# Pairing a minibinder with a cupin strand

A glutamine sits near the end of a beta strand in this target, a bacterial cupin domain-containing protein. Its side chain can both donate and accept hydrogen bonds, while the backbone beside it offers an edge for another strand to pair with.

Target sequence: MTFEPCSRSDWHTHPLGQTLIVTSGCGLHQRWGGAIEEIRLGDVVTVGPDEKHWHGAAPTTAMTHIAIQEALDGRAVDWLEKVSDEQYEGERAAASADDE

Starting minibinder, 84 residues: SPADRGIEVKVREEGGRIEFRAKKVISRNASLRELLEAIEALERREAEFIRENPNFEVRKVELDIIIYKGSIDLELTAERRLKQ

Here is the predicted structure of the unmutated complex.
């Protein structure tokens, strides 16, 4: 039996968008069609209405975050397919200009 | 405290993974103080769970704040992974 190395959401959308605020650790976020972005303490990520994405913890560290979304007609999220191991291990975004 | 009332807890274990969920519903008209108190109460409940289950590795903690017409639903989800 193979365990996934890290926790992550399925691909999903929010009808009125979502705001993510990282409060501890290091996480990952990916918009459909984009590179995987690392997100850290104090980072705020916004996704627009119906923008397909996922988020989760980095492979080696836990992440704590706040997710804020508004419901449209009682619906706040539409869950889609699982994030495969291949997708999770995909191309990371280049480091920012402030290179760590 | 009163903020500790009304917290619904569910725990699910599947494979090498445990999911803790704590949910609280407050009024859409709640003050910022009431919102922060609700968040703190959920965090206290999670801390109690962690103390009762010290062998788990925490991989992700998420606080979902869902704004409805009449309520704000807060749900704290913690996922832990057991080693093989």
């Amino acid at each position: 039996m193979t365990f996934e190395p890290c926790s992550r959401s399925d691909w999903h959308t929010h009808p009125l968008g979502q705001t993510l605020i990282v409060t501890s650790g290091c996480g990952l976020h990916q918009r459909w069609g984009g590179a995987i972005e690392e997100i850290r303490l104090g980072d705020v990520v916004t996704v627009g209405p119906d923008e397909k994405h996922w988020h989760g913890a980095a492979p080696t560290t836990a992440m704590t975050h706040i997710a804020i979304q508004e419901a449209l007609d009682g619906r706040a999220v539409d869950w889609l397919e699982k994030v495969s191991d291949e997708q999770y291990e995909g191309e990371r975004a280049a480091a920012s200009a402030d290179d760590e | 405290s009163p903020a500790d009332r009304g917290i619904e807890v569910k725990v699910r274990e599947e494979g090498g993974r445990i999911e803790f969920r704590a949910k609280k519903v407050i009024s859409r008209n709640a003050s910022l103080r009431e919102l922060l108190e609700a968040i703190e109460a959920l965090e206290r409940r999670e801390a109690e769970f962690i103390r009762e289950n010290p062998n788990f590795e925490v991989r992700k903690v998420e606080l979902d704040i869902i704004i409805y017409k009449g309520s704000i639903d807060l749900e704290l989800t913690a996922e832990r992974r057991l080693k093989q």

That glutamine is target Q69, and the binder's third strand lies along the target from M63 to A71. All structures here are computed, and every binding outcome is judged from those models rather than measured. Each trial modifies the current lead, initially the starting design, and substitutions always refer to the binder.

## Trial 1: R59H+I67M+Y68S

Problem: What happens when both ends of the third strand change?

Solution: R59H+I67M+Y68S sharply reduces predicted binding. H59 makes a backbone bond with target M63, and M67 preserves the isoleucine's contacts. S68, however, only grazes target A71, where the tyrosine rested against A71 and G74. Losing the ring may matter, but its effect is not isolated.

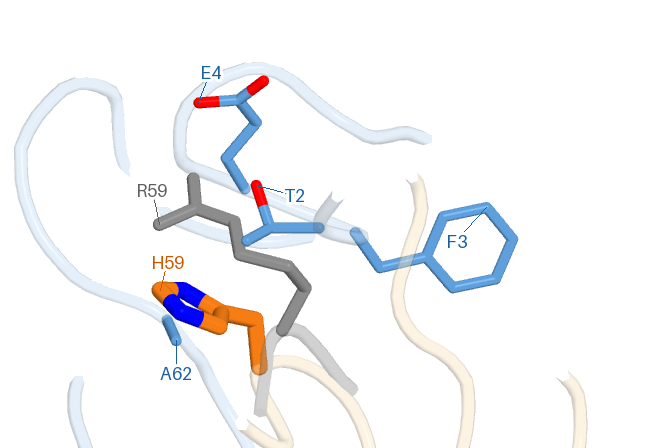
R59H near target T2, F3, E4 and A62, with the old binder overlaid on the new pose; in close-ups, old side chains are gray, new ones orange and target residues blue. Here and below, any dashes link polar atoms that lie close in one sampled model; the text goes by what most predictions agree on, which may be fewer bonds.

## Trial 2: K10R+I66T

Problem: How do a basic swap and a new hydroxyl fare?

Solution: K10R+I66T improves predicted binding and becomes the current lead. Position 10, on the first strand, has no lasting target contact either way. Binder T66 keeps the isoleucine's contact with target Q69 and adds a hydrogen bond, a plausible but unisolated source of the gain.

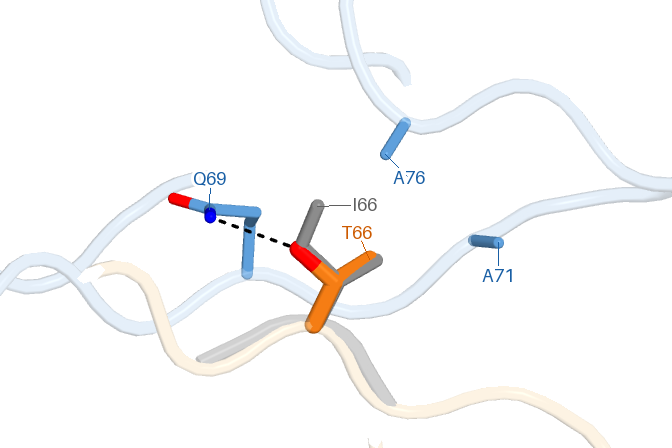
I66T beside target Q69, A71 and A76.

## Trial 3: D64E

Problem: Does the length of the third strand's acid at 64 matter?

Solution: D64E leaves predicted affinity about the same and is not kept. Both acids hydrogen-bond to target Q69, and glutamate's additional contact with it brings no evident benefit.

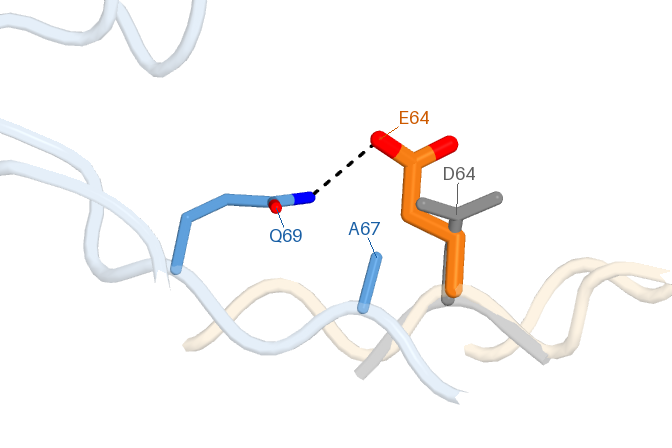
D64E beside target A67 and Q69.

## Trial 4: R59K+E79P

Problem: What do lysine in the third strand and proline in the fourth do?

Solution: R59K+E79P underperforms badly in silico, with no reliable placement on the target. In the current lead, binder R59 hydrogen-bonds to the backbone of target A58 and P59, and binder E79 to target S7. Lysine lacks arginine's spread of donors, and proline disrupts strands, so either could be responsible.

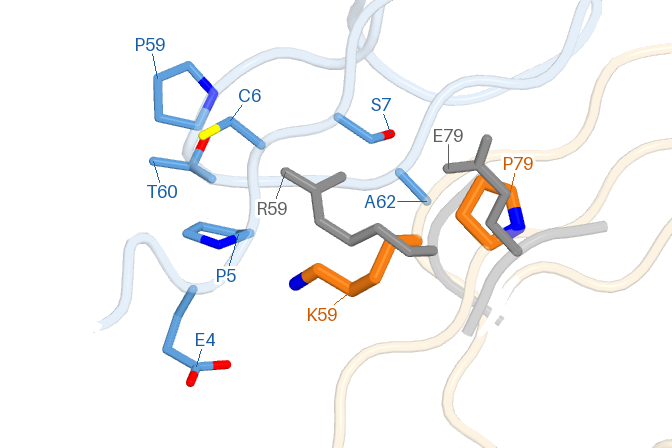
R59K+E79P with target E4, P5, C6, S7, P59, T60 and A62.

## Trial 5: R59Y+I65S

Problem: How does the third strand respond to tyrosine and serine?

Solution: With R59Y+I65S, predicted affinity is far lower and the docking is uncertain. Besides replacing the arginine, this removes binder I65, which lay against target I66 and I68. Serine probably covers that greasy patch poorly, though it is not tested alone.

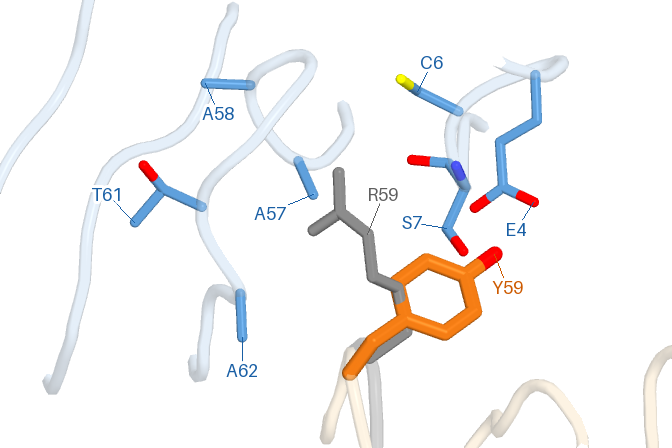
R59Y, overlaid on the earlier design's pose, near target E4, C6, S7, A57, A58, T61 and A62.

## Trial 6: E62I

Problem: What if a third-strand acid becomes hydrophobic?

Solution: E62I reduces predicted binding. Isoleucine keeps the contact with target H65 and reaches target F3, while binder I65 gains a hydrogen bond involving backbone with target Q69. These contacts do not explain the drop, though glutamate's polarity may suit the histidine better.

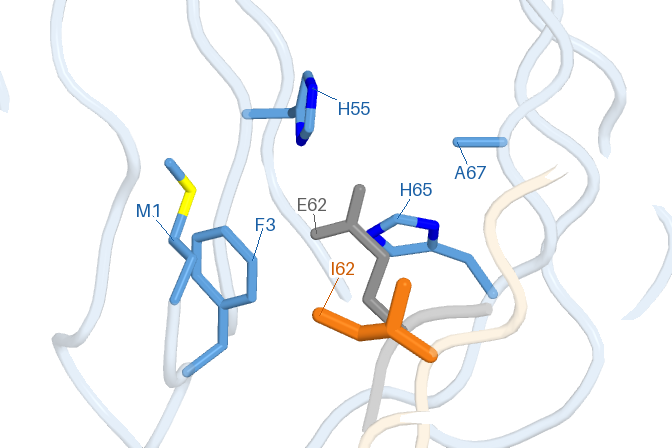
E62I among target M1, F3, H55, H65 and A67.

## Trial 7: D64F

Problem: What does an aromatic ring do at position 64?

Solution: Predicted binding is essentially unchanged by D64F, which is not kept. The ring gives up aspartate's hydrogen bond to target Q69 and leans on target A67, while binder I65 gains a bond to Q69. The position appears to accept quite different chemistries.

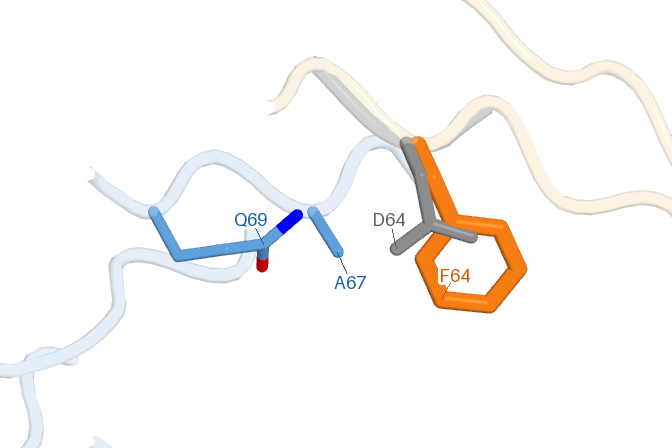
D64F beside target A67 and Q69.

## Trial 8: R17L+I67E

Problem: What follows from removing a charge on the second strand and adding one on the third?

Solution: R17L+I67E lowers predicted affinity substantially. L17 merely brushes target P5, and binder Y68 picks up target D73. Binder E67 retains its backbone bonds but puts a negative charge near target E70, where isoleucine sat before. Repulsion is a likely contributor.

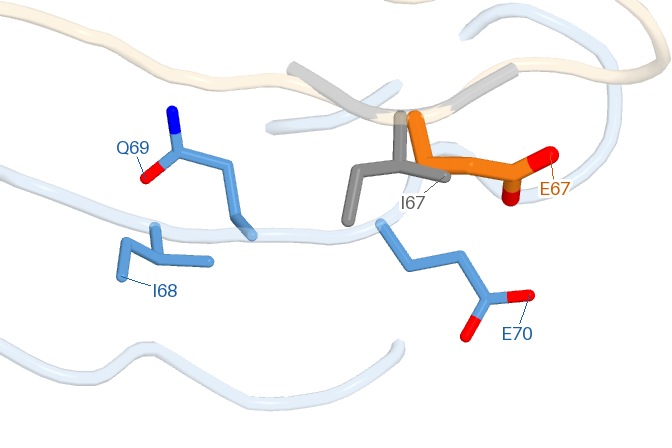
I67E beside target I68, Q69 and E70.

## Trial 9: K60N+L63W+E79K

Problem: How do an amide, a bulky ring and a charge reversal combine?

Solution: K60N+L63W+E79K underperforms in silico. The binder shifts, with positions 60 and 79 leaving target S7 for the vicinity of T2. W63 still touches target I66 but loses its backbone bond to H65, and binder R59 and V61 lose theirs to target M63. The pairing seems to fray at this end.

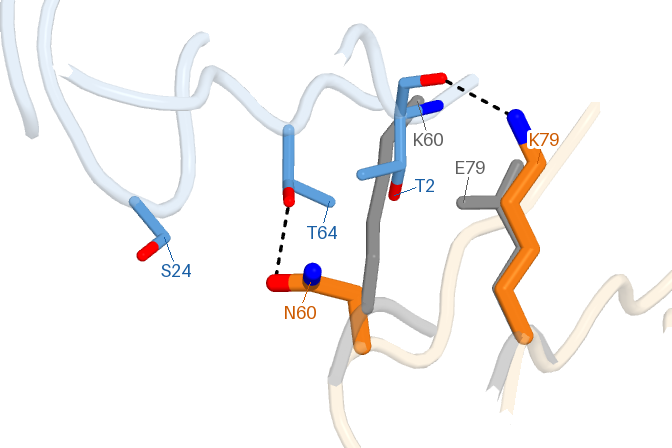
K60N+E79K near target T2, S24 and T64, with the old binder overlaid on the new pose.

## Trial 10: D64L+T66I+R81I

Problem: What happens when three polar side chains turn hydrophobic?

Solution: Predicted binding is reduced with D64L+T66I+R81I. Binder L64 and I66 touch target Q69 without the earlier hydrogen bonds, and fourth-strand I81 loses arginine's salt bridge to target E4. Since position 64 tolerated phenylalanine, the other substitutions are likelier causes.

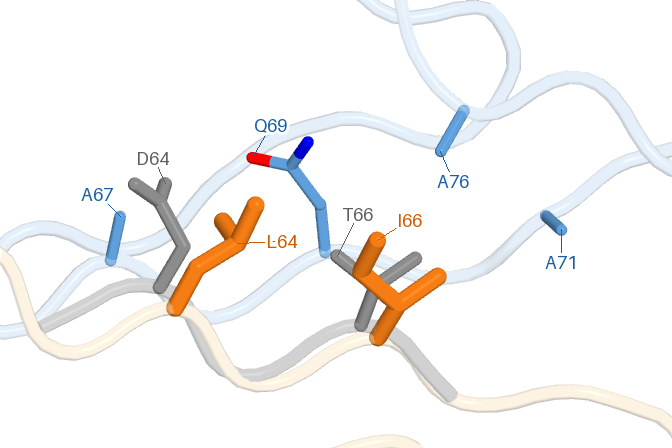
T66I+D64L with target A67, Q69, A71 and A76.

## Trial 11: L63D+I67R+R81M

Problem: How does the design take new charges on the third strand and one fewer on the fourth?

Solution: L63D+I67R+R81M brings a steep fall in predicted affinity, and the model finds no dependable binding position. The replaced side chains had met target I66, E70 and E4, respectively. Aspartate beside the hydrophobic target I66 looks costly, but blame cannot be assigned.

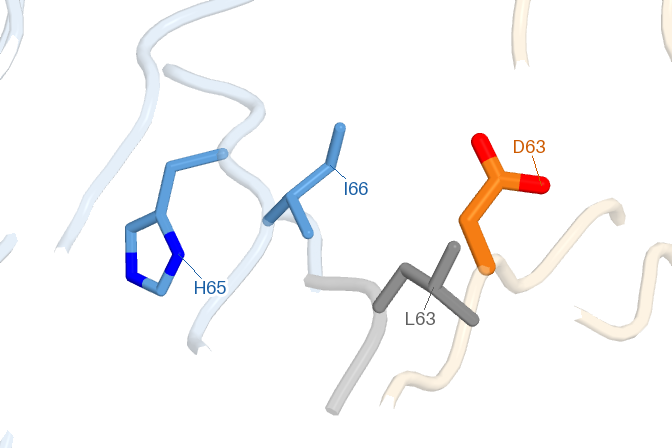
L63D beside target H65 and I66.

## Trial 12: K60L+E79Q

Problem: What does neutralizing positions 60 and 79 do?

Solution: K60L+E79Q outperforms in silico and becomes the current lead. Lysine touched target S7, whereas leucine also reaches M63 and H65, and binder V61 gains a bond to H65. Q79 only skims S7, to which glutamate was hydrogen-bonded. Leucine's broader nonpolar contact may supply the gain.

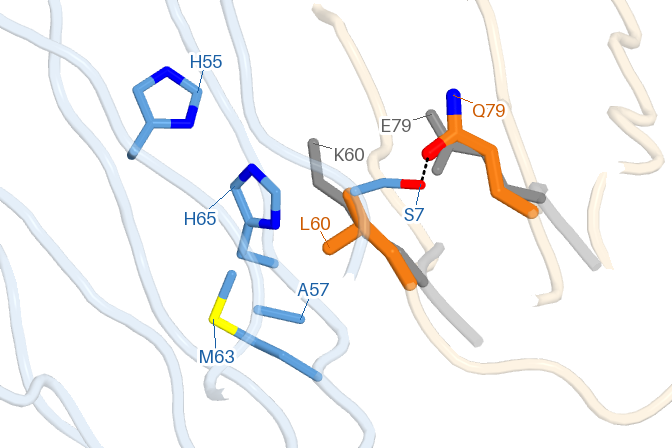
K60L+E79Q with target S7, H55, A57, M63 and H65.

## Trial 13: E46D

Problem: Does shortening an acid on the binder's helix matter?

Solution: E46D gives higher predicted affinity and is carried forward. Neither residue holds a contact with the target. Elsewhere, binder R17 meets target F3 and V61 loses its recently gained bond, which leaves the improvement without a clear explanation.

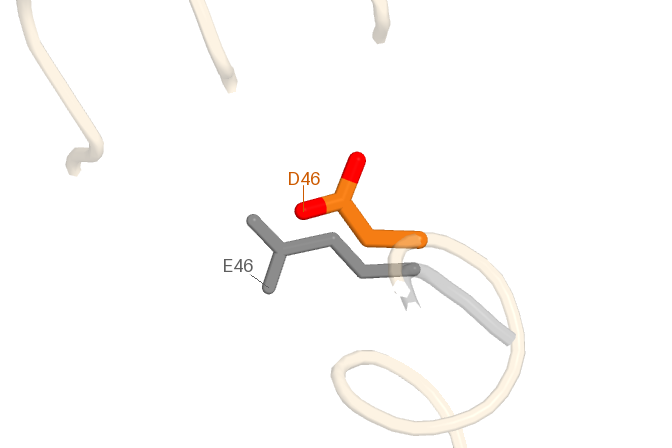
E46D, with no target residue close enough to draw.

## Trial 14: L60I+V61Y

Problem: How do a leucine isomer and a larger neighbor fare?

Solution: L60I+V61Y makes little difference to predicted binding, so the current lead stays. I60 keeps target S7 and A57, trading M63 for G56. Y61 reproduces valine's backbone bonds and its contact with target T64, suggesting room for a larger side chain.

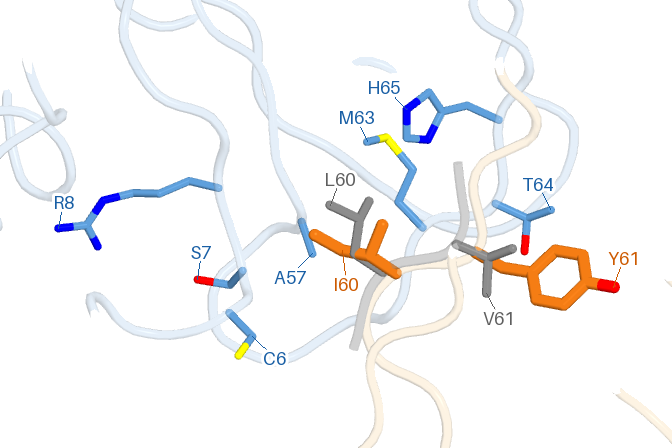
L60I+V61Y with target C6, S7, R8, A57, M63, T64 and H65.

## Trial 15: L60V

Problem: What does valine do at position 60?

Solution: L60V greatly reduces predicted binding, and the complex cannot be modelled with confidence. Leucine spanned target S7, A57 and M63. Isoleucine is similarly branched yet was tolerated alongside V61Y, so valine's shorter reach is the likelier problem.

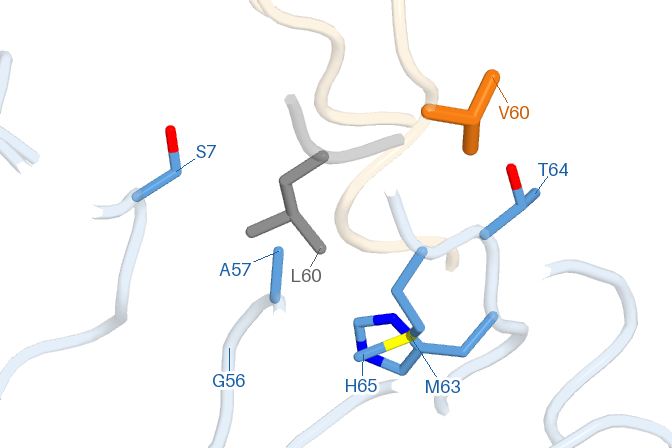
L60V, overlaid on the earlier design's pose, near target S7, G56, A57, M63, T64 and H65.

## Trial 16: E13D+L63A

Problem: What comes of trimming side chains on the first and third strands?

Solution: E13D+L63A underperforms by a wide margin in silico. Position 13 stays clear of the target. A63 loses both the contact with target I66 and the backbone bond to H65, and binder R17, R59 and E62 also shed contacts. Leucine's bulk may help seat the strand.

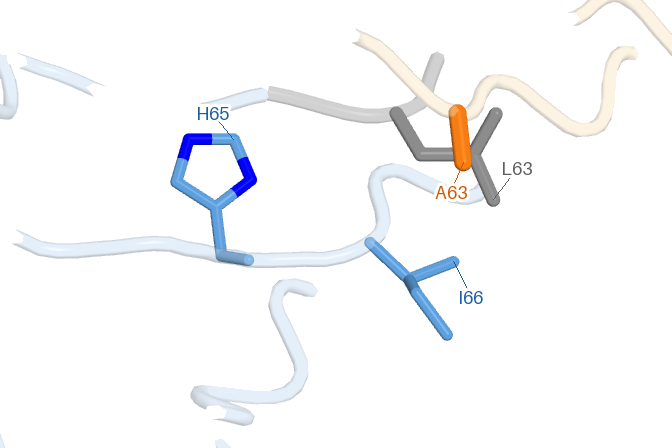
L63A beside target H65 and I66.

## Trial 17: R59G+R81L

Problem: What happens when two arginines are replaced together?

Solution: Predicted affinity is much lower for R59G+R81L. Glycine keeps the backbone bond to target M63 but loses the bonds to A58 and P59. The binder shifts: its I65 leaves target I66 and I68, and new contacts form elsewhere, including faint ones from L81. R81 had no persistent contact in this lead, which points tentatively to position 59.

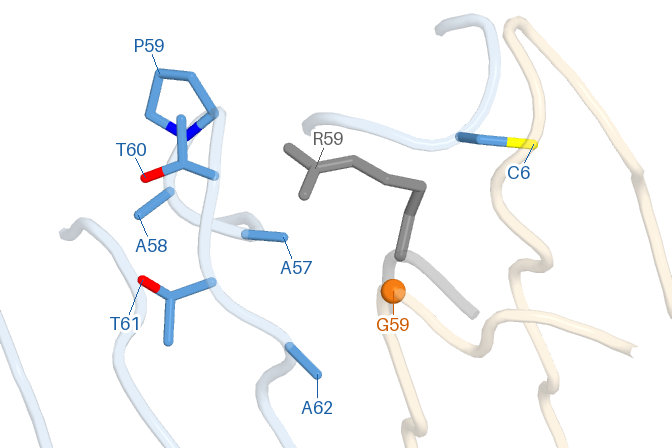
R59G with target C6, A57, A58, P59, T60, T61 and A62.

## Trial 18: I18L+L63F

Problem: How do hydrophobic swaps on the second and third strands fare?

Solution: I18L+L63F cuts predicted binding severely, leaving no trustworthy docked arrangement. Binder I18 was away from the interface, while L63 lay against target I66. A ring may fit there poorly, although I18L could instead disturb the binder's fold.

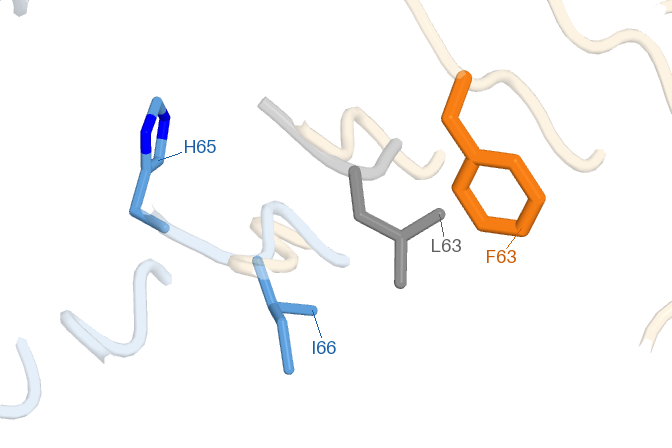
L63F, overlaid on the earlier design's pose, beside target H65 and I66.

## Trial 19: R17F+D64S+Q79F

Problem: What do two rings and a serine do together?

Solution: R17F+D64S+Q79F improves predicted binding and becomes the current lead. F17 moves from arginine's partners, target F3 and P5, to E4 and C6. F79 also meets C6, giving up a hydrogen bond to S7. S64 hydrogen-bonds to target Q69, which aspartate only grazed in the previous lead, and binder R59 gains a salt bridge to target E4. Covering the cysteine may help, but no substitution is isolated.

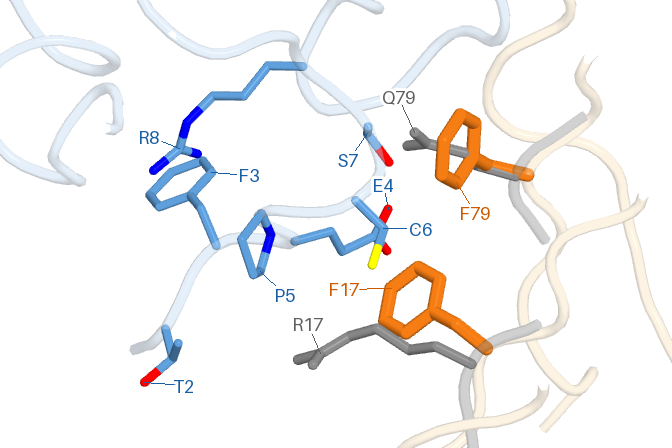
R17F+Q79F with target T2, F3, E4, P5, C6, S7 and R8.

## The final design

The best design overall carries K10R+R17F+E46D+K60L+D64S+I66T+E79F. It far outperforms the start in silico, with a confidently predicted interface.

Final sequence: SPADRGIEVRVREEGGFIEFRAKKVISRNASLRELLEAIEALERRDAEFIRENPNFEVRLVELSITIYKGSIDLELTAFRRLKQ

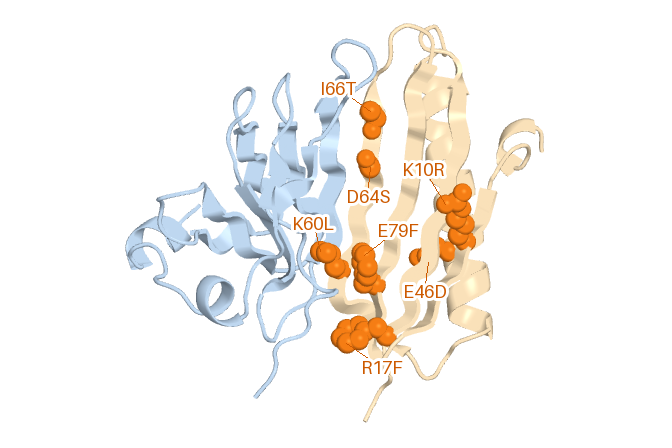
The final complex, with the target pale blue, the binder pale orange and side chains that differ from the start as orange spheres.

## What this target wants

The predictions favor a strand whose backbone, at binder positions 59, 61, 63, 65 and 67, pairs with the target from M63 to A71. They favor leucine at 63 and isoleucine at 65 against target I66 and I68, isoleucine at 67 beside E70, and tyrosine at 68 over A71 and G74. Arginine at 59 reaches the target's A58 to T61 turn and joins binder R81 at target E4. These preferences are inferred from combined substitutions.

The models also favor leucine or isoleucine at 60, glutamate at 62 by target H65, threonine at 66 for hydrogen bonding to Q69, and rings at 17 and 79 around target C6. Position 64 is permissive, and 61 appears to be.

Valine at 60 and isoleucine at 62 each lower predicted binding alone. With less certainty, the predictions also argue against replacing binder R59 or L63, placing an acid beside target E70, or putting proline in the fourth strand.